# Reshaping a minibinder against a membrane-anchored ubiquitin-fold protein

Let's begin with the surface our binder covers: a sheet of strands with exposed hydrophobic side chains, bordered by loops carrying aromatic and polar groups. It belongs to our target, a membrane-anchored ubiquitin-fold protein from the flowering plant group Pentapetalae. Every structure and outcome we discuss is computed, not measured.

Here is the target: MSEADLVDIKFRLYDGSDIGPFRYSATSTVDMLKQRIVSDWPKGKTVVPKAVNEVKLISSGKILENDKTVGQCKVPFGEVAGGIIIMHVVVQPSLAKTKTEKKIDDSPRKTVCSCSIL

And here is our starting minibinder, 64 residues long: SNNWDAARMAYLEFLAEQLVLPFKDILRYYGSEEAVRKLLKEFGLEDDEVEIVFNMAMEKIRQQ

Folding the sequences together gives this model.
């Protein structure tokens, strides 16, 4: 195992609180980061993401893609506090997106919307 | 418009609240509201909704 590319990441929530920091390999994927966020989501928050697809991560002014690795997300310019990368967490509930996807307006098709749990 | 779906407007305001901190980062490092609008376009919003969220978030930033 290579020790060279371990990265400390803290996830900052909308209310200014943080999850982490956690240490990740540079080969860890954004999807893995989002799984951790959903799993470790703090109790008592008004909005709770139900699945990875309700979470977006923002680093260096960009929304991170699930299949990219931490190493591919480039060096953050925004928040490096003592070598800790800060990523901003945005929760987008799937139900709030239905209007833009026209699923409710027009035809009740078997379109599997992103409300699936997995 | 007369009044958008109240649920939709609540969602847009909640999105704006969540974006205050990331937008402060973008403004600090790029010095550009265009970079903020570019990020907003990634959230699946209609063009008029982008402006609504932009204005809400910028107002929250000014109040801090």
């Amino acid at each position: 195992m290579s020790e060279a590319d371990l990265v400390d990441i803290k996830f900052r929530l909308y209310d200014g609180s943080d999850i982490g920091p956690f240490r990740y390999s540079a080969t860890s994927t954004v999807d893995m980061l989002k799984q951790r966020i959903v799993s470790d989501w703090p109790k008592g928050k008004t909005v709770v993401p139900k699945a990875v697809n309700e979470v977006k991560l923002i680093s260096s002014g960009k929304i991170l893609e699930n299949d990219k690795t931490v190493g591919q997300c480039k060096v953050p310019f925004g928040e490096v506090a003592g070598g800790i990368i800060i990523m901003h967490v945005v929760v987008q509930p799937s139900l709030a997106k239905t209007k833009t996807e026209k699923k409710i307006d027009d035809s009740p098709r078997k379109t599997v919307c992103s409300c699936s749990i997995l | 418009s007369n009044n958008w779906d109240a649920a939709r407007m609540a969602y847009l305001e909640f999105l704006a609240e969540q974006l205050v901190l990331p937008f402060k980062d973008i403004l600090r490092y790029y010095g550009s509201e265009e970079a903020v609008r570019k990020l907003l376009k990634e959230f699946g919003l209609e063009d008029d909704e982008v402006e609504i969220v932009f204005n809400m978030a910028m107002e929250k930033i000014r109040q801090q």

Its first two helices form the interface. We compare each mutant with the best design so far, which we call the template.

## p.Leu15Met + p.Ala35Arg

For p.Leu15Met + p.Ala35Arg, the predicted binding outlook is positive. In the first helix, Leu15 only grazes target Val90, whereas flexible methionine settles against target Gln92. The binder shifts, and its Glu42 gains a hydrogen bond to the backbone of target Ile63. Position 35, in the second helix, has no lasting contact either way, though we can't apportion credit. Both changes enter the template.

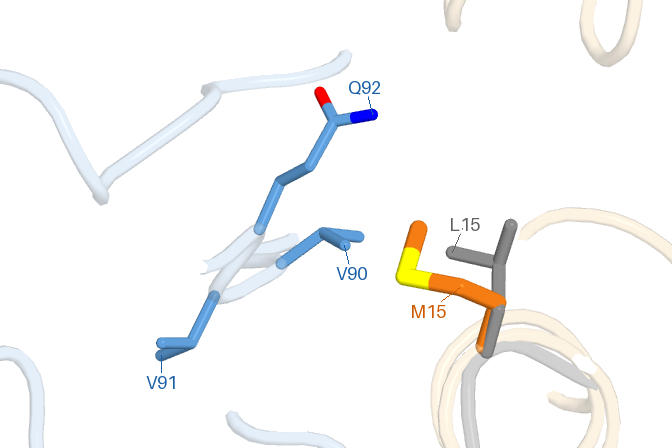
Here is p.Leu15Met, old side chain gray and new orange, with target Val90, Val91 and Gln92 in blue. Dashes in these pictures mark polar contacts in a single prediction; the description keeps to bonds found in a majority of the models.

## p.Leu39Glu + p.Glu49Leu

Engineered into the template, p.Leu39Glu + p.Glu49Leu loosens predicted binding. Leu39, in the second helix, nestles among target Ile58, Lys62 and Ile63. Glutamate trades that packing for a hydrogen bond to the Ile63 backbone, probably a poor bargain on a greasy patch. Position 49, in the third helix, stays off the target.

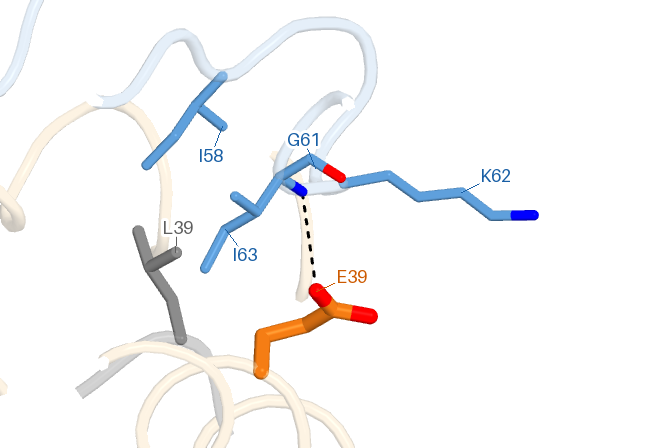
We see p.Leu39Glu with target Ile58, Gly61, Lys62 and Ile63.

## p.Gln18Arg + p.Glu42Ile

Together, p.Gln18Arg + p.Glu42Ile greatly weaken modelled binding. Gln18, in the first helix, touches target Tyr14, Val90 and Val91 and hydrogen-bonds to the Val91 backbone; arginine keeps only Tyr14. In the second helix, Ile42 still meets target Ile63, but its side chain cannot hydrogen-bond. Losing these links to the target's backbone plausibly explains the drop.

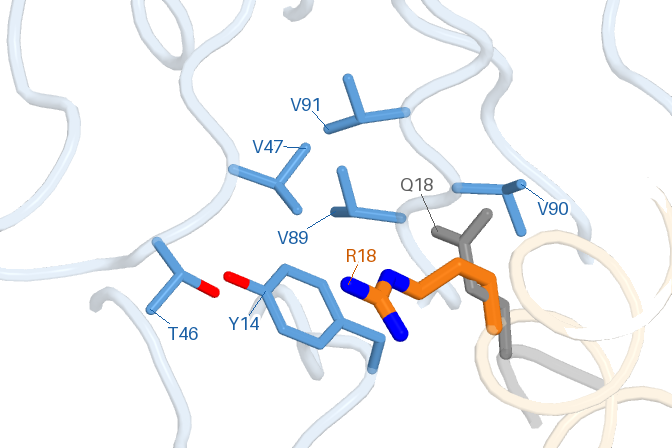
This is p.Gln18Arg with target Tyr14, Val90 and Val91.

## p.Gln18Met + p.Phe43Trp

The p.Gln18Met + p.Phe43Trp mutant is expected to bind less strongly. Met18 retains some packing but forfeits the bond to target Val91. In the second helix, Trp43 covers the same residues as phenylalanine, yet its backbone bond to target Gln92 disappears, and binder Glu42 leaves target Ile63. Hydrophobic bulk apparently can't replace these polar links.

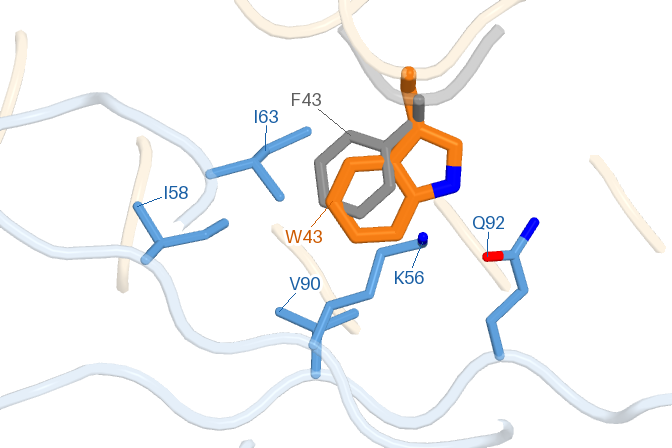
Here p.Phe43Trp appears with target Lys56, Ile58, Ile63, Val90 and Gln92.

## p.Met15Gly + p.Glu17Ala

With p.Met15Gly + p.Glu17Ala, the computed binding outlook is negative. Glycine has no side chain to reach target Gln92 and may also destabilize the first helix. Position 17 only brushes target Tyr14 before and after, so position 15 is the likelier cause.

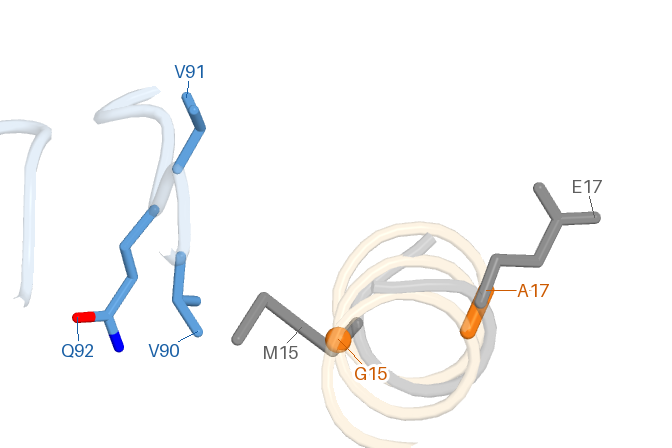
We see p.Met15Gly + p.Glu17Ala with target Val90, Val91 and Gln92.

## p.Leu45Arg + p.Glu49Gln

Built into the template, p.Leu45Arg + p.Glu49Gln is predicted to loosen binding. Neither original residue holds the target. Arg45, in a binder loop, now skims target Gln92, while the backbone of binder Phe43 loses its bond to that residue. Perhaps arginine disturbs the local geometry.

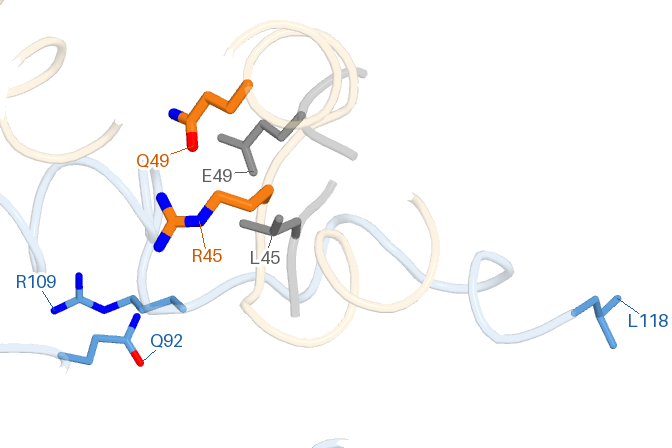
This is p.Leu45Arg + p.Glu49Gln with target Gln92, Arg109 and Leu118.

## p.Pro22Asn + p.Tyr29Phe

The pair p.Pro22Asn + p.Tyr29Phe sharply weakens predicted binding. Along the first helix, Pro22 rests on target Ile58 and His88, and Tyr29 on target Phe77. Neither replacement holds on, and other contacts slip as the binder moves. Proline's compact ring may suit this sheet, but we can't separate the changes.

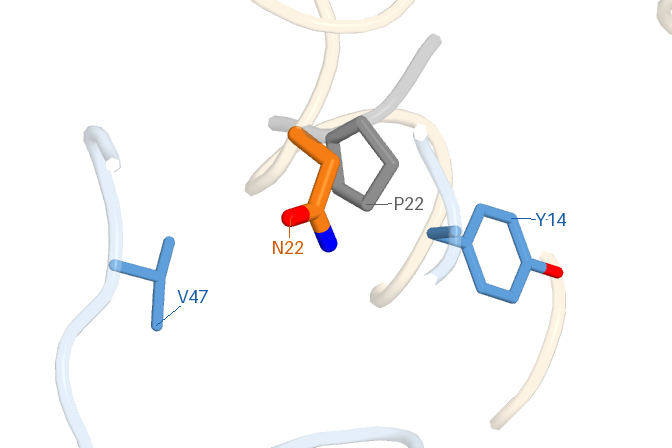
Here is p.Pro22Asn with target Tyr14 and Val47, the old binder overlaid on the new pose.

## p.Met15Leu + p.Tyr29Glu

The p.Met15Leu + p.Tyr29Glu mutant is predicted to bind less strongly. Leu15 gives up target Gln92 for a glancing touch on Val90, while Glu29 leaves target Phe77 and hardly reaches Ser60. Either loss of packing could be responsible.

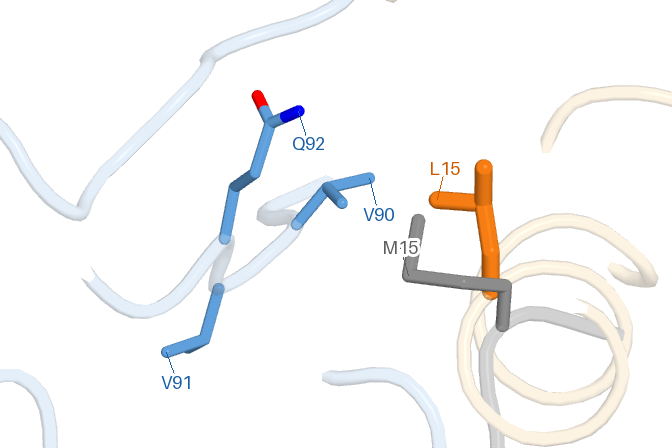
We see p.Met15Leu with target Val90, Val91 and Gln92.

## p.Glu46His

For p.Glu46His, the modelled binding outlook is neutral. This loop glutamate just grazes target Cys115, and histidine finds no stable partner, so little seems to be at stake. We keep the template.

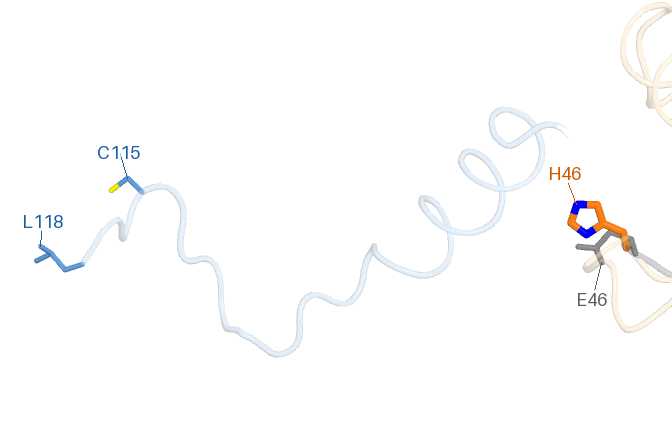
This is p.Glu46His with target Cys115 and Leu118.

## p.Asp25Arg

Introduced into the template, p.Asp25Arg roughly preserves predicted binding. Asp25, in the first helix, scarcely meets target His88 here, while the longer arginine lies against both His88 and Phe77. The extra contact brings no clear gain, so aspartate stays.

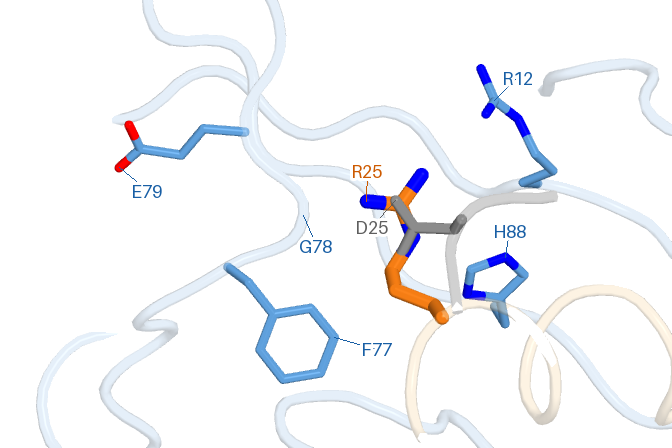
Here p.Asp25Arg appears with target Arg12, Phe77 and His88.

## p.Glu17Met

The change p.Glu17Met strengthens computed binding. Where glutamate only brushes target Tyr14, methionine lies against it, and the binder repositions. An uncharged, pliable side chain is probably better company for that aromatic ring. Met17 joins the template.

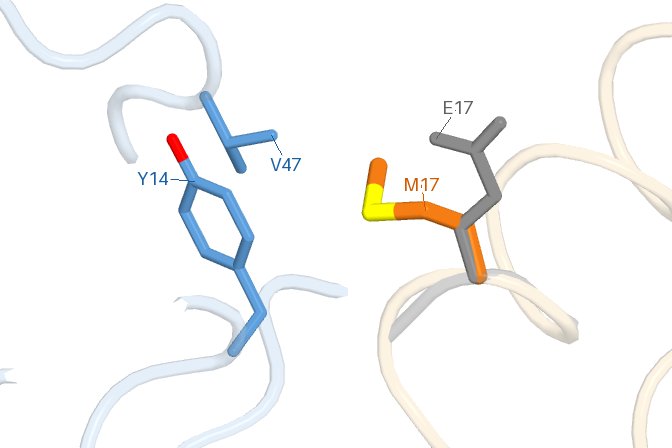
We see p.Glu17Met with target Tyr14 and Val47.

## p.Leu21Gln + p.Leu39Gln

The p.Leu21Gln + p.Leu39Gln mutant is expected to bind less tightly. In the first helix, position 21 exchanges faint contacts for packing against target His88. Gln39 keeps target Ile63 and bonds to the Gly61 backbone, but loses Ile58 and Lys62. Again, a hydrogen bond seems poor compensation for leucine's fit.

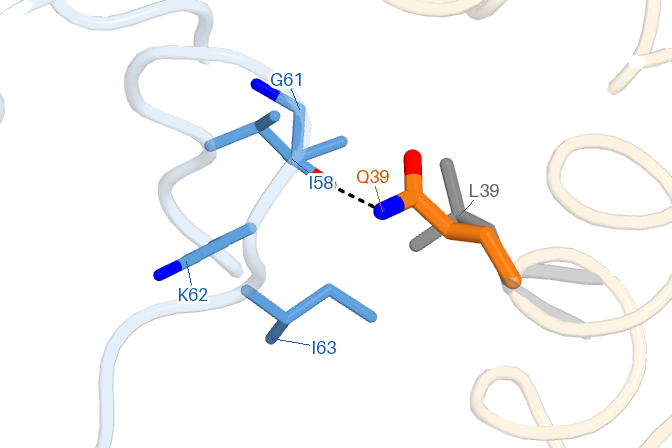
This overlay shows p.Leu39Gln with target Ile58, Gly61, Lys62 and Ile63.

## p.Leu39Tyr + p.Glu42Phe

For p.Leu39Tyr + p.Glu42Phe, the predicted binding outlook is strongly negative. Both original residues grip target Ile63, and two aromatic rings might crowd that spot. That remains a guess, because the mutant can't be placed reliably on the target.

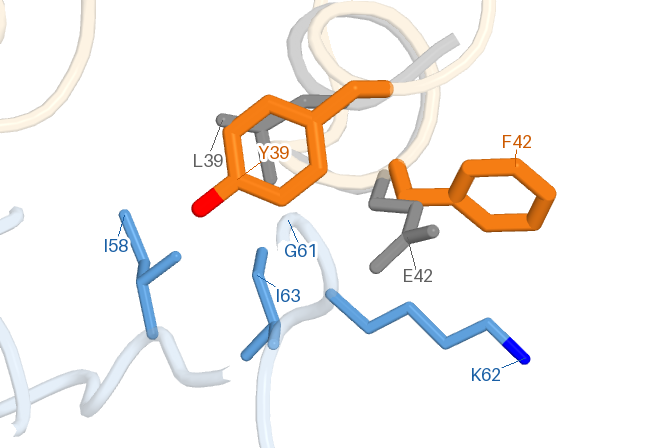
Here is p.Leu39Tyr + p.Glu42Phe, laid onto the template's pose, with target Ile58, Gly61, Lys62 and Ile63.

## p.Phe43Thr

Engineered into the template, p.Phe43Thr loosens modelled binding. Phenylalanine spans target Lys56, Ile58, Ile63, Val90 and Gln92. Small, polar threonine keeps the backbone bond to target Gln92 but none of the packing, which suggests the side chain matters in its own right.

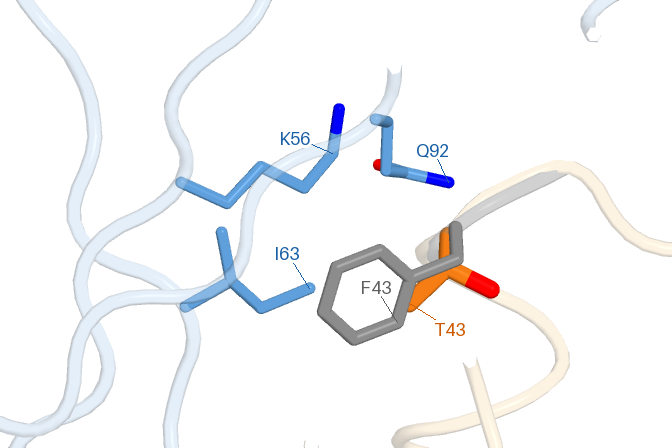
This overlay shows p.Phe43Thr with target Lys56, Ile63 and Gln92.

## p.Pro22Leu + p.Phe43His

Together, p.Pro22Leu + p.Phe43His severely weaken predicted binding. Both original residues lean on target Ile58. Leucine is bulkier than proline and histidine more polar than phenylalanine, so either might spoil the fit, but we have no trustworthy arrangement from which to read new contacts.

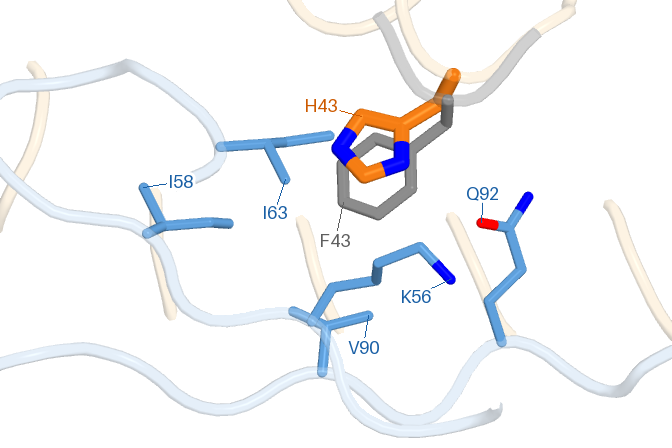
We see p.Phe43His, laid onto the template's pose, with target Lys56, Ile58, Ile63, Val90 and Gln92.

## p.Val36Ala + p.Leu45Phe

The p.Val36Ala + p.Leu45Phe mutant is predicted to bind more strongly. Neither position 36, in the second helix, nor loop position 45 holds the target before or after. Binder Arg35 approaches target Lys62, a normally unfavorable meeting of like charges, so the contacts don't explain the gain. We carry both changes forward.

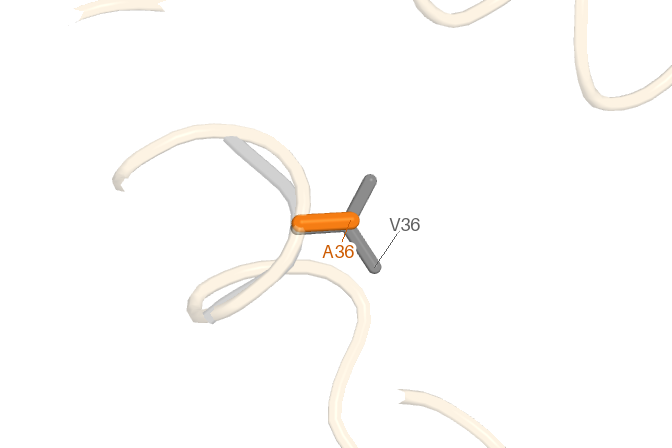
This overlay shows p.Val36Ala, with no target residue near enough to draw.

## p.Phe14Met

With p.Phe14Met, the computed binding outlook is neutral. Both side chains reach from the first helix to target Val47 and Pro93, suggesting that hydrophobic contact suffices without a ring. The template retains Phe14.

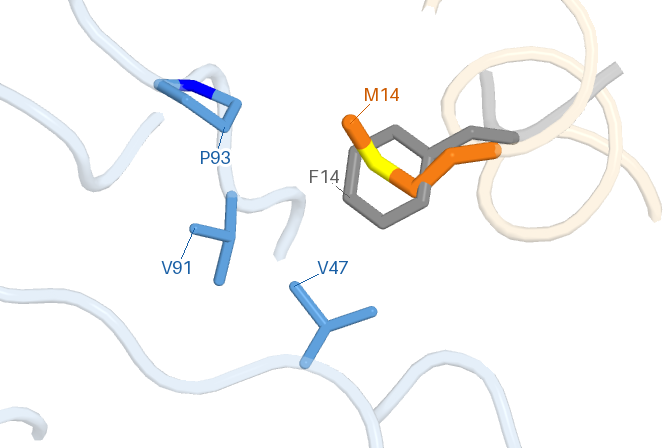
Here is p.Phe14Met with target Val47, Val91 and Pro93.

## p.Tyr29Arg + p.Phe43Met

Placed in the template, p.Tyr29Arg + p.Phe43Met roughly preserves predicted binding. Arg29 trades target Phe77 for Ser60. Met43 covers less than phenylalanine but keeps target Ile63 and Gln92, backbone bond included. Binder Asp25 and Tyr30 lose contacts, perhaps offset by Arg35 parting from target Lys62. Neither change is kept.

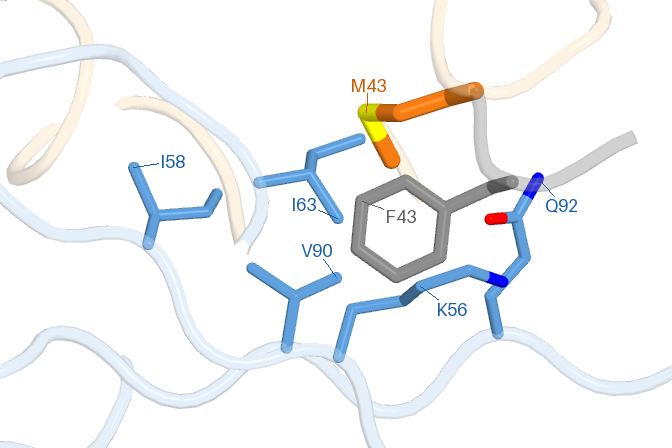
We see p.Phe43Met with target Lys56, Ile58, Ile63, Val90 and Gln92.

## What this target wants

Our best design carries p.Leu15Met + p.Glu17Met + p.Ala35Arg + p.Val36Ala + p.Leu45Phe. Its interface is confidently modelled, and its predicted binding is far better than at the start.

Here is its sequence: SNNWDAARMAYLEFMAMQLVLPFKDILRYYGSEERARKLLKEFGFEDDEVEIVFNMAMEKIRQQ

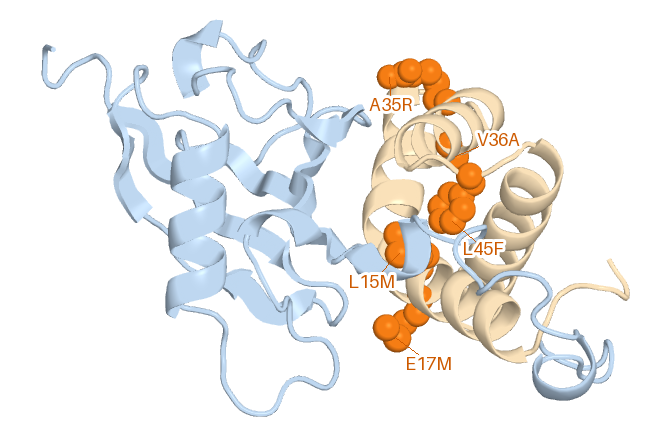
The whole complex shows the target in pale blue, the binder in pale orange and the changed side chains as orange spheres.

So what do the predictions favor? At the center, they favor hydrophobic packing around target Ile58, Ile63 and Val90, supplied by the binder's compact Pro22, aliphatic Leu39 and a large nonpolar residue at 43, either phenylalanine or, in one pairing, methionine. Alongside, they favor binder Gln18 and Glu42 bonding to the backbone of target Val91 and Ile63, respectively.

They also favor methionine at binder position 15, against target Gln92, and at 17, although its packing against target Tyr14 isn't evident in the final complex. Binder Ala36 and Phe45 help as a pair, for unclear reasons, while positions 14, 25 and 46 tolerate the replacements tried.

Remember that much of this rests on paired changes. With that caution, the predictions steer us away from polar or bulky aromatic residues at binder position 39, small or polar ones at 43, glycine at 15, replacing Pro22, and giving up those hydrogen bonds to the target's backbone.